User: The target is a methylated-DNA--[protein]-cysteine S-methyltransferase from unclassified Candidatus Aminicenantes, possibly just one domain of it.

Target sequence: MARPRLIFTTISFSQGLLLLIKSGSLIKEIKYLASEKDLFSYLAQLEQKYSPKPIRDEISFKEEKDLFHRYFKGQPVNFNHLPLDFSQGTLFQVKVWQEAQNIPYGRTVTYKELAQRINHSGYRSIGQALGQNPFLIVVPCHRVLSSNGRLGGFSAGLSLKKYLLALEGVRL

Starting minibinder, 83 residues: QHELYLYERYYQYLLQQRQRTRRRLRSAEDELEEEEAPARRRGRSANSAVIQQYIRQLRRKEAELEEDIQQVRRILRRLRRQQ

Backbone model:
Amino acid sequence: MARPRLIFTTISFSQGLLLLIKSGSLIKEIKYLASEKDLFSYLAQLEQKYSPKPIRDEISFKEEKDLFHRYFKGQPVNFNHLPLDFSQGTLFQVKVWQEAQNIPYGRTVTYKELAQRINHSGYRSIGQALGQNPFLIVVPCHRVLSSNGRLGGFSAGLSLKKYLLALEGVRL
Amino acid sequence: QHELYLYERYYQYLLQQRQRTRRRLRSAEDELEEEEAPARRRGRSANSAVIQQYIRQLRRKEAELEEDIQQVRRILRRLRRQQ
């Protein structure tokens, strides 16, 4: 039985595009791209990462599009039922990403709190794992702040982190 | 000649992915054993469930890589005979 072909779509929002890639129902990647130029650049790179490369499919993402459209309108959305392919990460990364999924919409934790929840003593390694998050928004790394409520880092840029937090009603 | 070069490069990539997947699988299996050891056992924990799901995904990925490796090996044998 052949594997489902990889498919992709994009979702436009005020800050740019989300690229979603999946195989059947299993989400492989959710990536922020600032522009269509960045999308074309990234798709060209995918030929080295996925074989065969993903093809555009605008029909098979109805649920994901509905969830993200509601999210970008400022509605609370729970993404945790979406199946994610964690095999691209290390076990430590997966523990960090899955624990981040437990942070509710509109709430935040610190890197220290997240480390404590997974019984880990190193905060820098938490930040590194969050920086490698392949599932933007669905794994809500933007909800993790440095001590004293400061933003900390964000792989997709601090401007987007501020936007997502504001969208969720989080005041810094 | 160009086609052979491309498939040889892809073959090496697949081997690297298989080795990485196998290494991650061994490490995860060792960690699952430690989590479920009698001295630490409290029945099935949320941490054990996370590790078990990850192992299942890695085993699926390894099987897919093996399939791809065998297909590319057949392609390479054909292309090398045409040299």
């Amino acid at each position: 039985m052949a594997r489902p072909r990889l498919i992709f779509t994009t979702i436009s929002f005020s800050q740019g595009l989300l690229l979603l890639i999946k195989s059947g129902s299993l989400i492989k990647e959710i990536k922020y791209l600032a522009s269509e130029k960045d999308l074309f650049s990234y798709l060209a790179q995918l030929e080295q990462k996925y074989s065969p490369k993903p093809i555009r499919d605008e029909i098979s993402f109805k649920e994901e599009k509905d969830l993200f459209h509601r999210y970008f309108k400022g509605q609370p959305v729970n993404f945790n039922h979406l199946p994610l392919d964690f095999s691209q990460g290390t076990l430590f990364q997966v523990k960090v990403w899955q624990e981040a999924q437990n942070i509710p919409y509109g709430r935040t934790v610190t890197y220290k709190e997240l480390a404590q929840r997974i019984n880990h003593s190193g905060y820098r390694s938490i930040g590194q794992a969050l920086g490698q998050n392949p599932f933007l928004i669905v794994v809500p790394c933007h909800r993790v702040l440095s001590s004293n409520g400061r933003l900390g880092g964000f792989s997709a840029g601090l401007s987007l982190k501020k936007y997502l937090l504001a969208l969720e009603g989080v005041r810094l | 000649q160009h086609e052979l070069y491309l498939y040889e490069r892809y073959y090496q990539y697949l081997l690297q992915q298989r080795q990485r997947t196998r290494r991650r699988l061994r490490s995860a299996e060792d960690e699952l054993e430690e989590e479920e050891a009698p001295a630490r056992r409290r029945g099935r924990s949320a941490n054990s469930a996370v590790i078990q799901q990850y192992i299942r995904q890695l085993r699926r990925k390894e099987a897919e890589l093996e399939e791809d490796i065998q297909q590319v090996r057949r392609i390479l044998r054909r292309l090398r005979r045409q040299q």

Where do they meet?

Expert: Mainly along the target's L84 to T90 loop and the helix after it, which carries L91, V94, K95 and Q98. The binder's second helix lies across this stretch and reaches the target's R3, while its first helix also meets the target's S51. All structures and binding effects here are computed, not measured.

User: The first candidate makes two swaps, Y10K and E64D. Y10 rests against the target's S51, and E64 forms a salt bridge with its R3. Is less affinity predicted than for the start?

Expert: No, more is predicted, making this the best design so far. K10 hydrogen-bonds to the target's S51 and the shorter D64 keeps the salt bridge, though binder Q57 loses a bond to the target's S87 backbone. Lysine may suit that polar spot better, but either swap could be responsible.

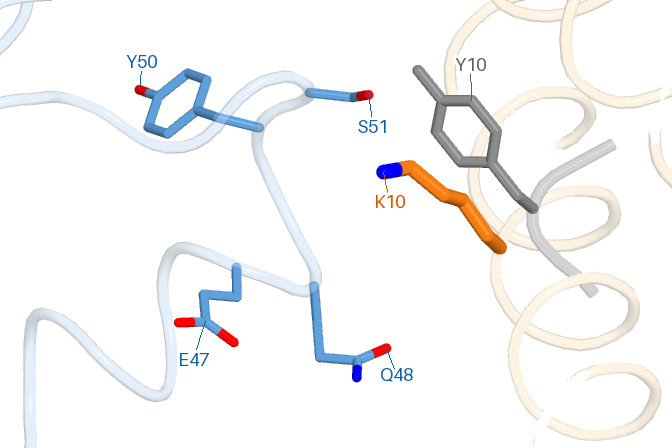
Y10K near target E47, Q48, Y50 and S51, with the old side chain gray, the new one orange and target residues blue. Here and below, any dashes link polar atoms that lie close in one sampled model; the description keeps to bonds found in a majority of the models.

User: Next come E31I and Y54T. E31 touches the target's L91 and pairs with its K95. Y54 lies against target F86, G89, T90, L91 and V94, bonding to the G89 and L91 backbone. Do these swaps reduce the hold?

Expert: Yes, the predicted hold falls sharply, and the binder cannot be placed with confidence. Threonine probably cannot fill the ring's space, and isoleucine cannot form a salt bridge, though the two losses cannot be separated.

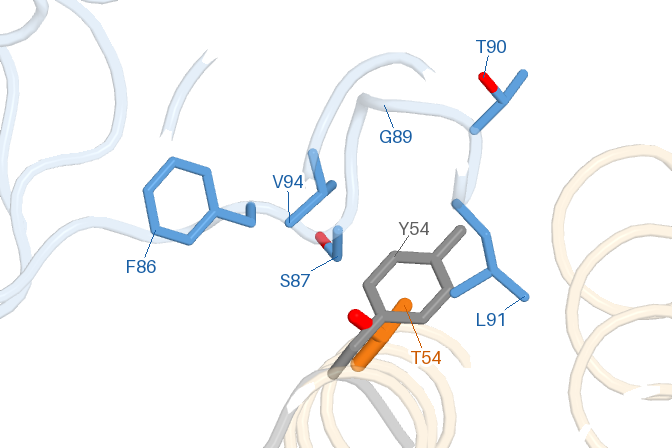
Y54T with target F86, S87, G89, T90, L91 and V94.

User: Y13 leans on the target's K49, and binder N47 just grazes its K95. Do Y13S and N47S make a better or a worse binder?

Expert: Neither; it is predicted to stay comparable, so the swaps are dropped. S13 bonds to the target's Q48 backbone, perhaps offsetting the lost packing, and S47 makes no lasting contact.

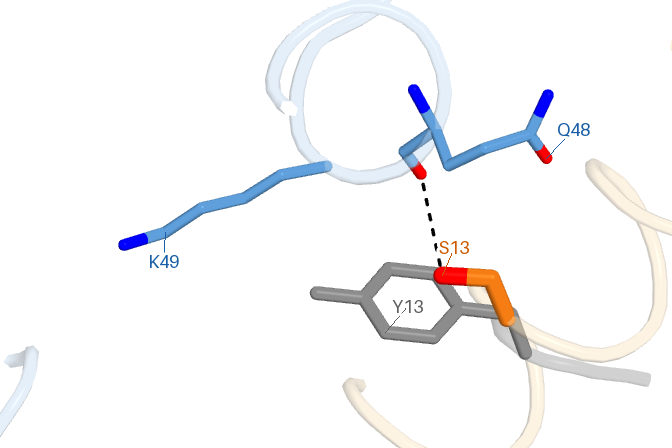
Y13S beside target Q48 and K49.

User: K10 bonds to the target's S51, while R24 bonds to its Q88 backbone and touches its T90. Is K10T with R24K worth synthesizing for tighter binding?

Expert: No, it is predicted to bind worse. T10 loses steady contact, while K24 bonds to the target's S87 and Q88 backbone. Binder Q57 regains its bond to target S87 as K61 slips off that residue. Threonine may be too short at position 10, although both swaps alter contacts.

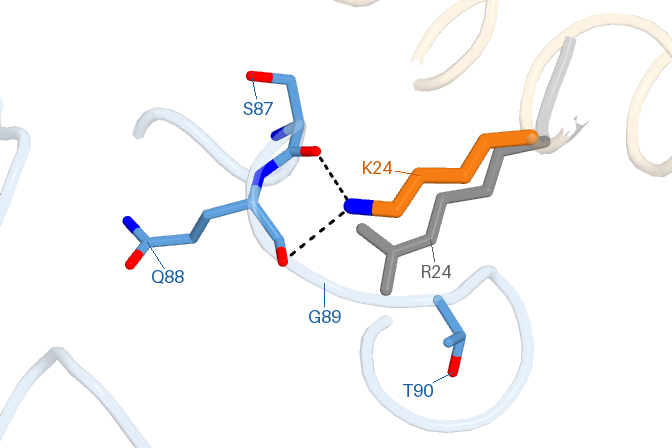
R24K with target S87, Q88, G89 and T90.

User: In the second helix, I51 sits against the target's L91 and K61 against its S87. Would I51L and K61M help or hurt?

Expert: They hurt the predicted binding badly. Both new residues keep the same partners, and binder K10 even adds a bond to the target's E47 backbone, so the contacts don't explain the drop. Isoleucine's shape or lysine's charge might matter.

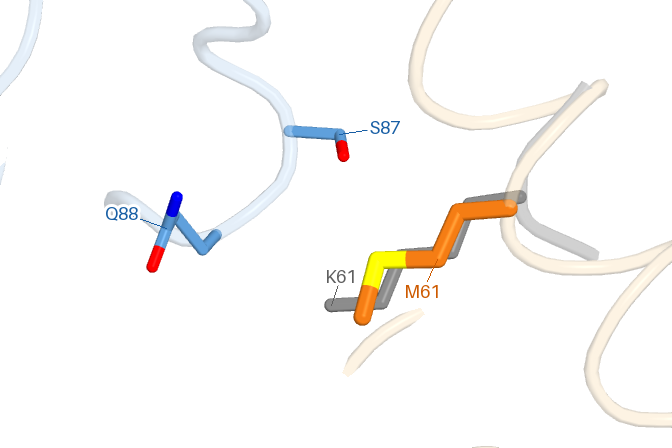
K61M beside target S87 and Q88.

User: Would ordering R24K with V72A give me a better binder? R24 meets the target's Q88 and T90, and V72 has no steady partner.

Expert: No, an equivalent one is predicted, and the best design so far stands. K24 again bonds to the target's S87 and Q88 backbone, and A72 stays out of contact. This suggests that K10T caused the earlier loss when paired with R24K.

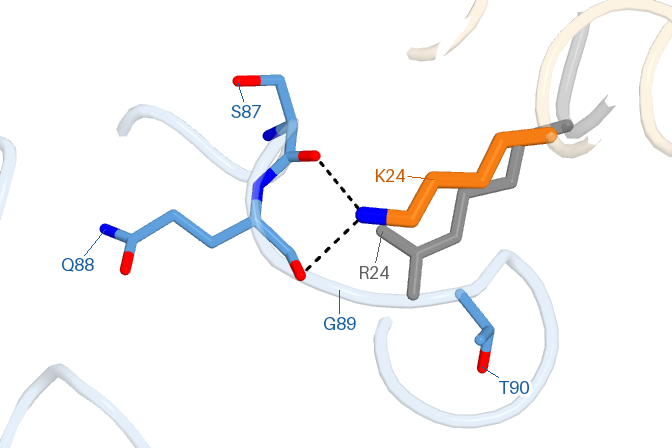
R24K against the target loop of S87, Q88, G89 and T90.

User: Y54 spans the target's loop and adjoining helix, and D64 pairs with its R3. Does a candidate with Y54H and D64H retain less affinity?

Expert: Yes, less is predicted. H54 keeps most partners but loses the target's F86 and the bond to its L91 backbone. H64 touches target R3 without a salt bridge, and binder R24 leaves target T90. The smaller ring and the missing charge could both contribute.

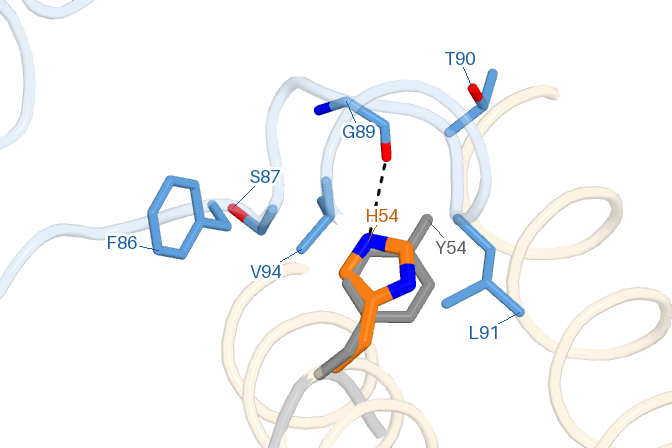
Y54H among target F86, S87, G89, T90, L91 and V94.

User: R24 and Y54 both hydrogen-bond to the target's backbone, at Q88 and at G89 and L91 respectively. Do R24Y and Y54F loosen the hold?

Expert: No, the predicted hold is about the same, so neither is adopted. F54 loses the hydrogen bonds but keeps all the packing. Y24 lies on the target's G89 and T90, and binder R20 and K10 gain bonds to its Q88 and E47 backbone. The ring may matter more than the hydroxyl, unless these new contacts compensate.

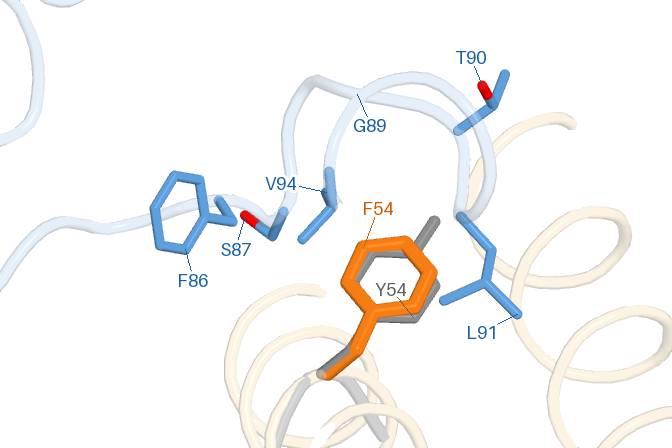
Y54F with target F86, S87, G89, T90, L91 and V94.

User: L6 has no steady contact, and K61 touches the target's S87. Is the binder better or worse with L6K and K61R?

Expert: Neither, by prediction, and the best design so far remains. K6 finds no partner and R61 still touches target S87, though binder Y54 loses target F86. Arginine plausibly substitutes because it is also long and positive.

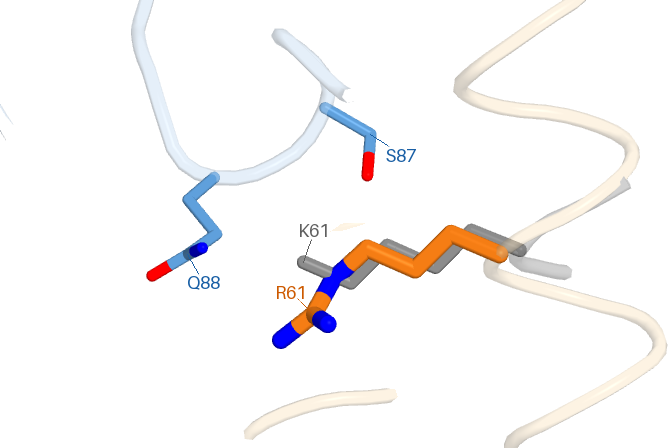
K61R next to target S87 and Q88.

User: I51 contacts the target's L91, and D68 forms a salt bridge with its R3. Is I51V with D68G worth making?

Expert: No, weaker binding is expected. V51 still reaches target L91, but G68 has no side chain to pair with R3, and binder R24 comes off target T90. The lost charge, glycine's tendency to loosen helices or valine's smaller size could each cost something.

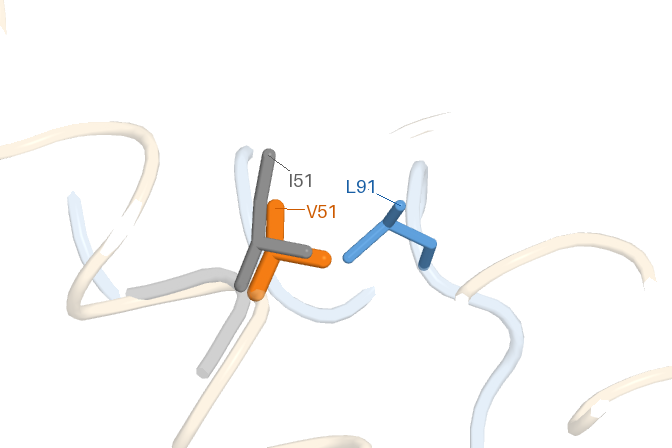
I51V against target L91.

User: K10 bonds to the target's S51, and Y54 packs and bonds around its G89 and L91. Do K10E and Y54F help or hurt?

Expert: They hurt, with a large predicted loss. E10 has no steady contact, and F54 loses both hydrogen bonds and its packing against target G89. Binder R24 shifts along the loop, and K61 leaves target S87. Since Y54F is tolerated alongside R24Y, suspicion falls on K10E, which puts a negative charge near the target's E47, though the swaps may compound each other.

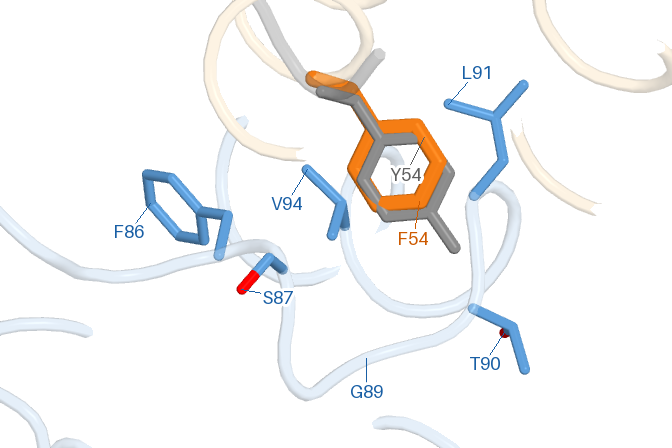
Y54F surrounded by target F86, S87, G89, T90, L91 and V94.

User: Would ordering K10P with E67D improve on what I have? K10 bonds to the target's S51, and E67 pairs with its R3.

Expert: No, a worse binder is predicted. Neither new residue keeps a steady contact, and binder R24 loses target T90, though Q53 gains a bond to target Q98. Proline probably disturbs the first helix as well as removing lysine's bond, and aspartate may fall short of R3.

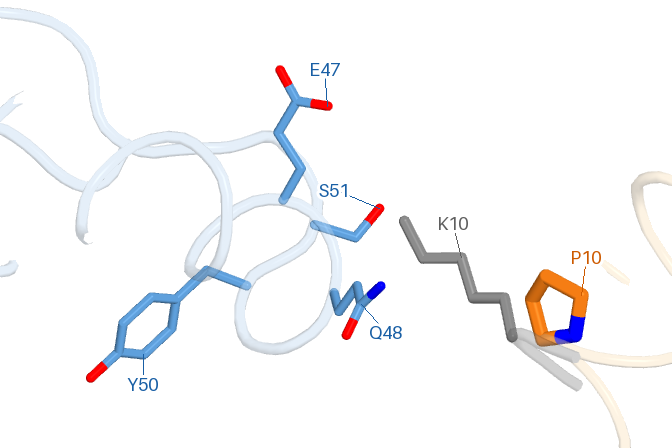
K10P near target E47, Q48, Y50 and S51.

User: R20 has no lasting partner, while R24 meets the target's Q88 and T90. Is any affinity lost with R20E and R24K?

Expert: No, predicted affinity is about level, and the swaps are set aside. E20 stays out of contact, and K24 bonds to the target's S87, Q88 and G89 backbone. Extra bonds to this loop apparently add little, perhaps because they compete with water.

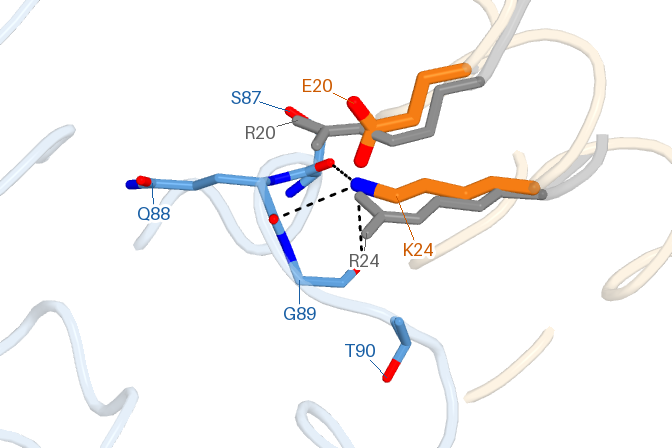
R24K and R20E with target S87, Q88, G89 and T90.

User: Q57 bonds to the target's L84 and F86 backbone and touches its D85. D64 pairs with its R3. Do Q57H and D64N weaken the hold?

Expert: Yes, the modelled hold is reduced, despite new contacts elsewhere with target L26, E47 and Q98. H57 keeps glutamine's contacts and also touches target S87. N64 touches R3 and makes a backbone hydrogen bond with it, but no salt bridge. As with D64H, the missing negative charge is a likely cause, though H57 may share the blame.

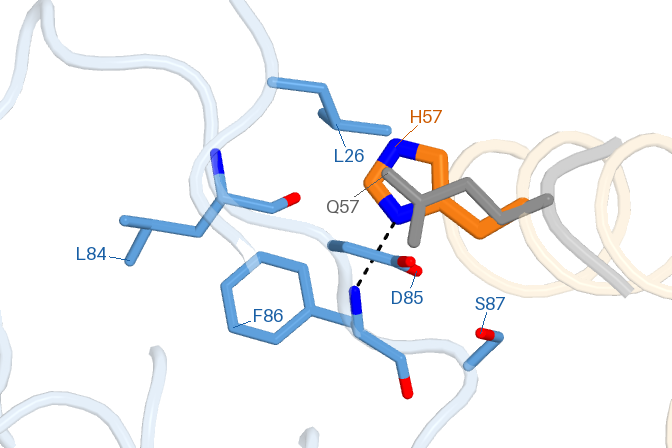
Q57H with target L26, L84, D85, F86 and S87.

User: R24 bonds to the target's Q88 backbone and touches its T90, and V50 rests on its Q98. Do R24N and V50L make a better or a worse binder?

Expert: A better one is predicted, and it becomes the best design so far. N24 only brushes the target's G89 and T90, while L50 stays on its Q98. Leucine is larger and favors helices more than valine, which may help, but the contacts show no clear gain and neither swap is tested alone.

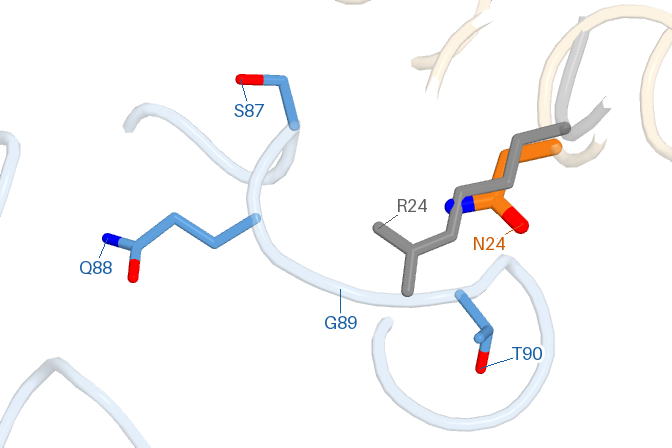
R24N beside target S87, Q88, G89 and T90.

User: Y13 now lies against the target's Q48 and K49, and K61 against its S87. Is Y13F with K61R worth synthesizing?

Expert: Probably not; predicted binding looks unchanged, so neither is kept. Both new residues retain the same partners, suggesting that the hydroxyl at position 13 contributes little and that position 61 accepts either positive side chain.

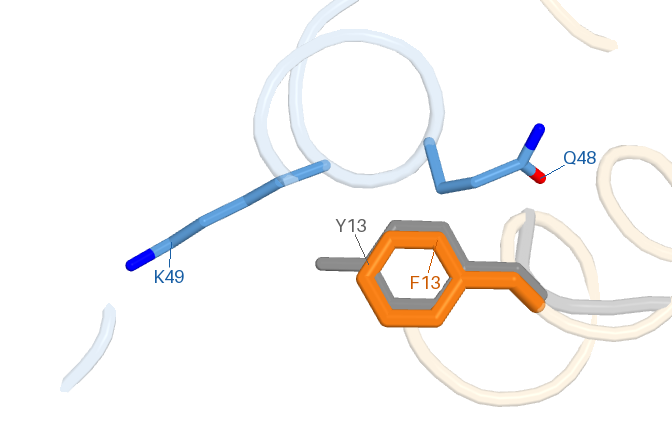
Y13F against target Q48 and K49.

User: Would Y13F with R20K help or hurt? Y13 touches the target's Q48 and K49, and R20 has no steady contact.

Expert: Neither, really, according to the prediction. F13 keeps only target K49, and K20 just skims target Q88. Both positions seem to lie at the tolerant edge of the interface.

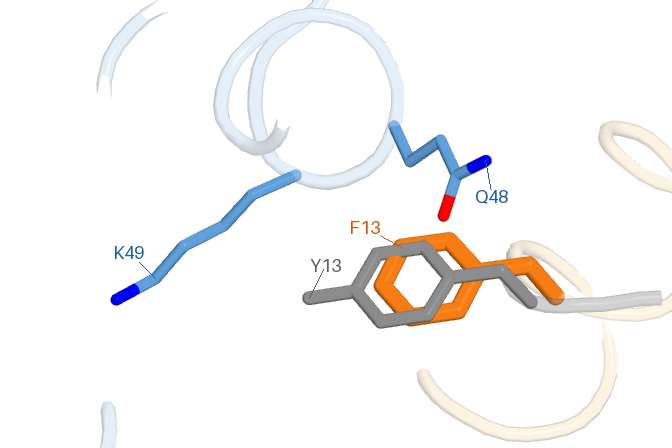
Y13F alongside target Q48 and K49.

User: Which design comes out best overall?

Expert: The one carrying Y10K, R24N, V50L and E64D. It is predicted to bind better than the start, with a confidently modelled interface.

Final sequence: QHELYLYERKYQYLLQQRQRTRRNLRSAEDELEEEEAPARRRGRSANSALIQQYIRQLRRKEADLEEDIQQVRRILRRLRRQQ

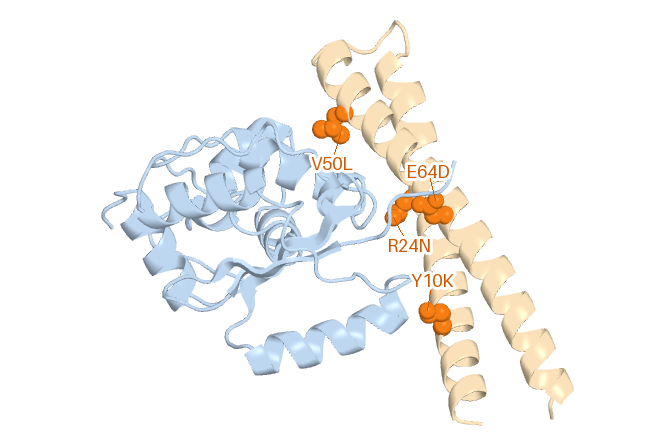
The whole final complex, with the target pale blue, the binder pale orange and side chains that differ from the start as orange spheres.

User: What does this target want from a binder?

Expert: The predictions favor a large aromatic ring at binder position 54, where the target's loop meets L91 and V94. Tyrosine is the safest choice, since it also bonds to the backbone. Around it, they favor I51 against target L91, L50 on target Q98 and E31 paired with target K95. Binder Q57 bonds to the loop's backbone, while L58 and a lysine or arginine at 61 cover target S87.

On the flanks, they favor acidic D64, E67 and D68 around the target's R3, and K10, which in the final model bonds to the target's E47 backbone. Binder positions 13, 20 and 24 appear more forgiving.

The predictions argue against shrinking the ring at 54, stripping charge from the acidic cluster, putting threonine, glutamate or proline at 10, or combining I51L with K61M. Every candidate changes two residues, so these preferences for single positions remain inferences.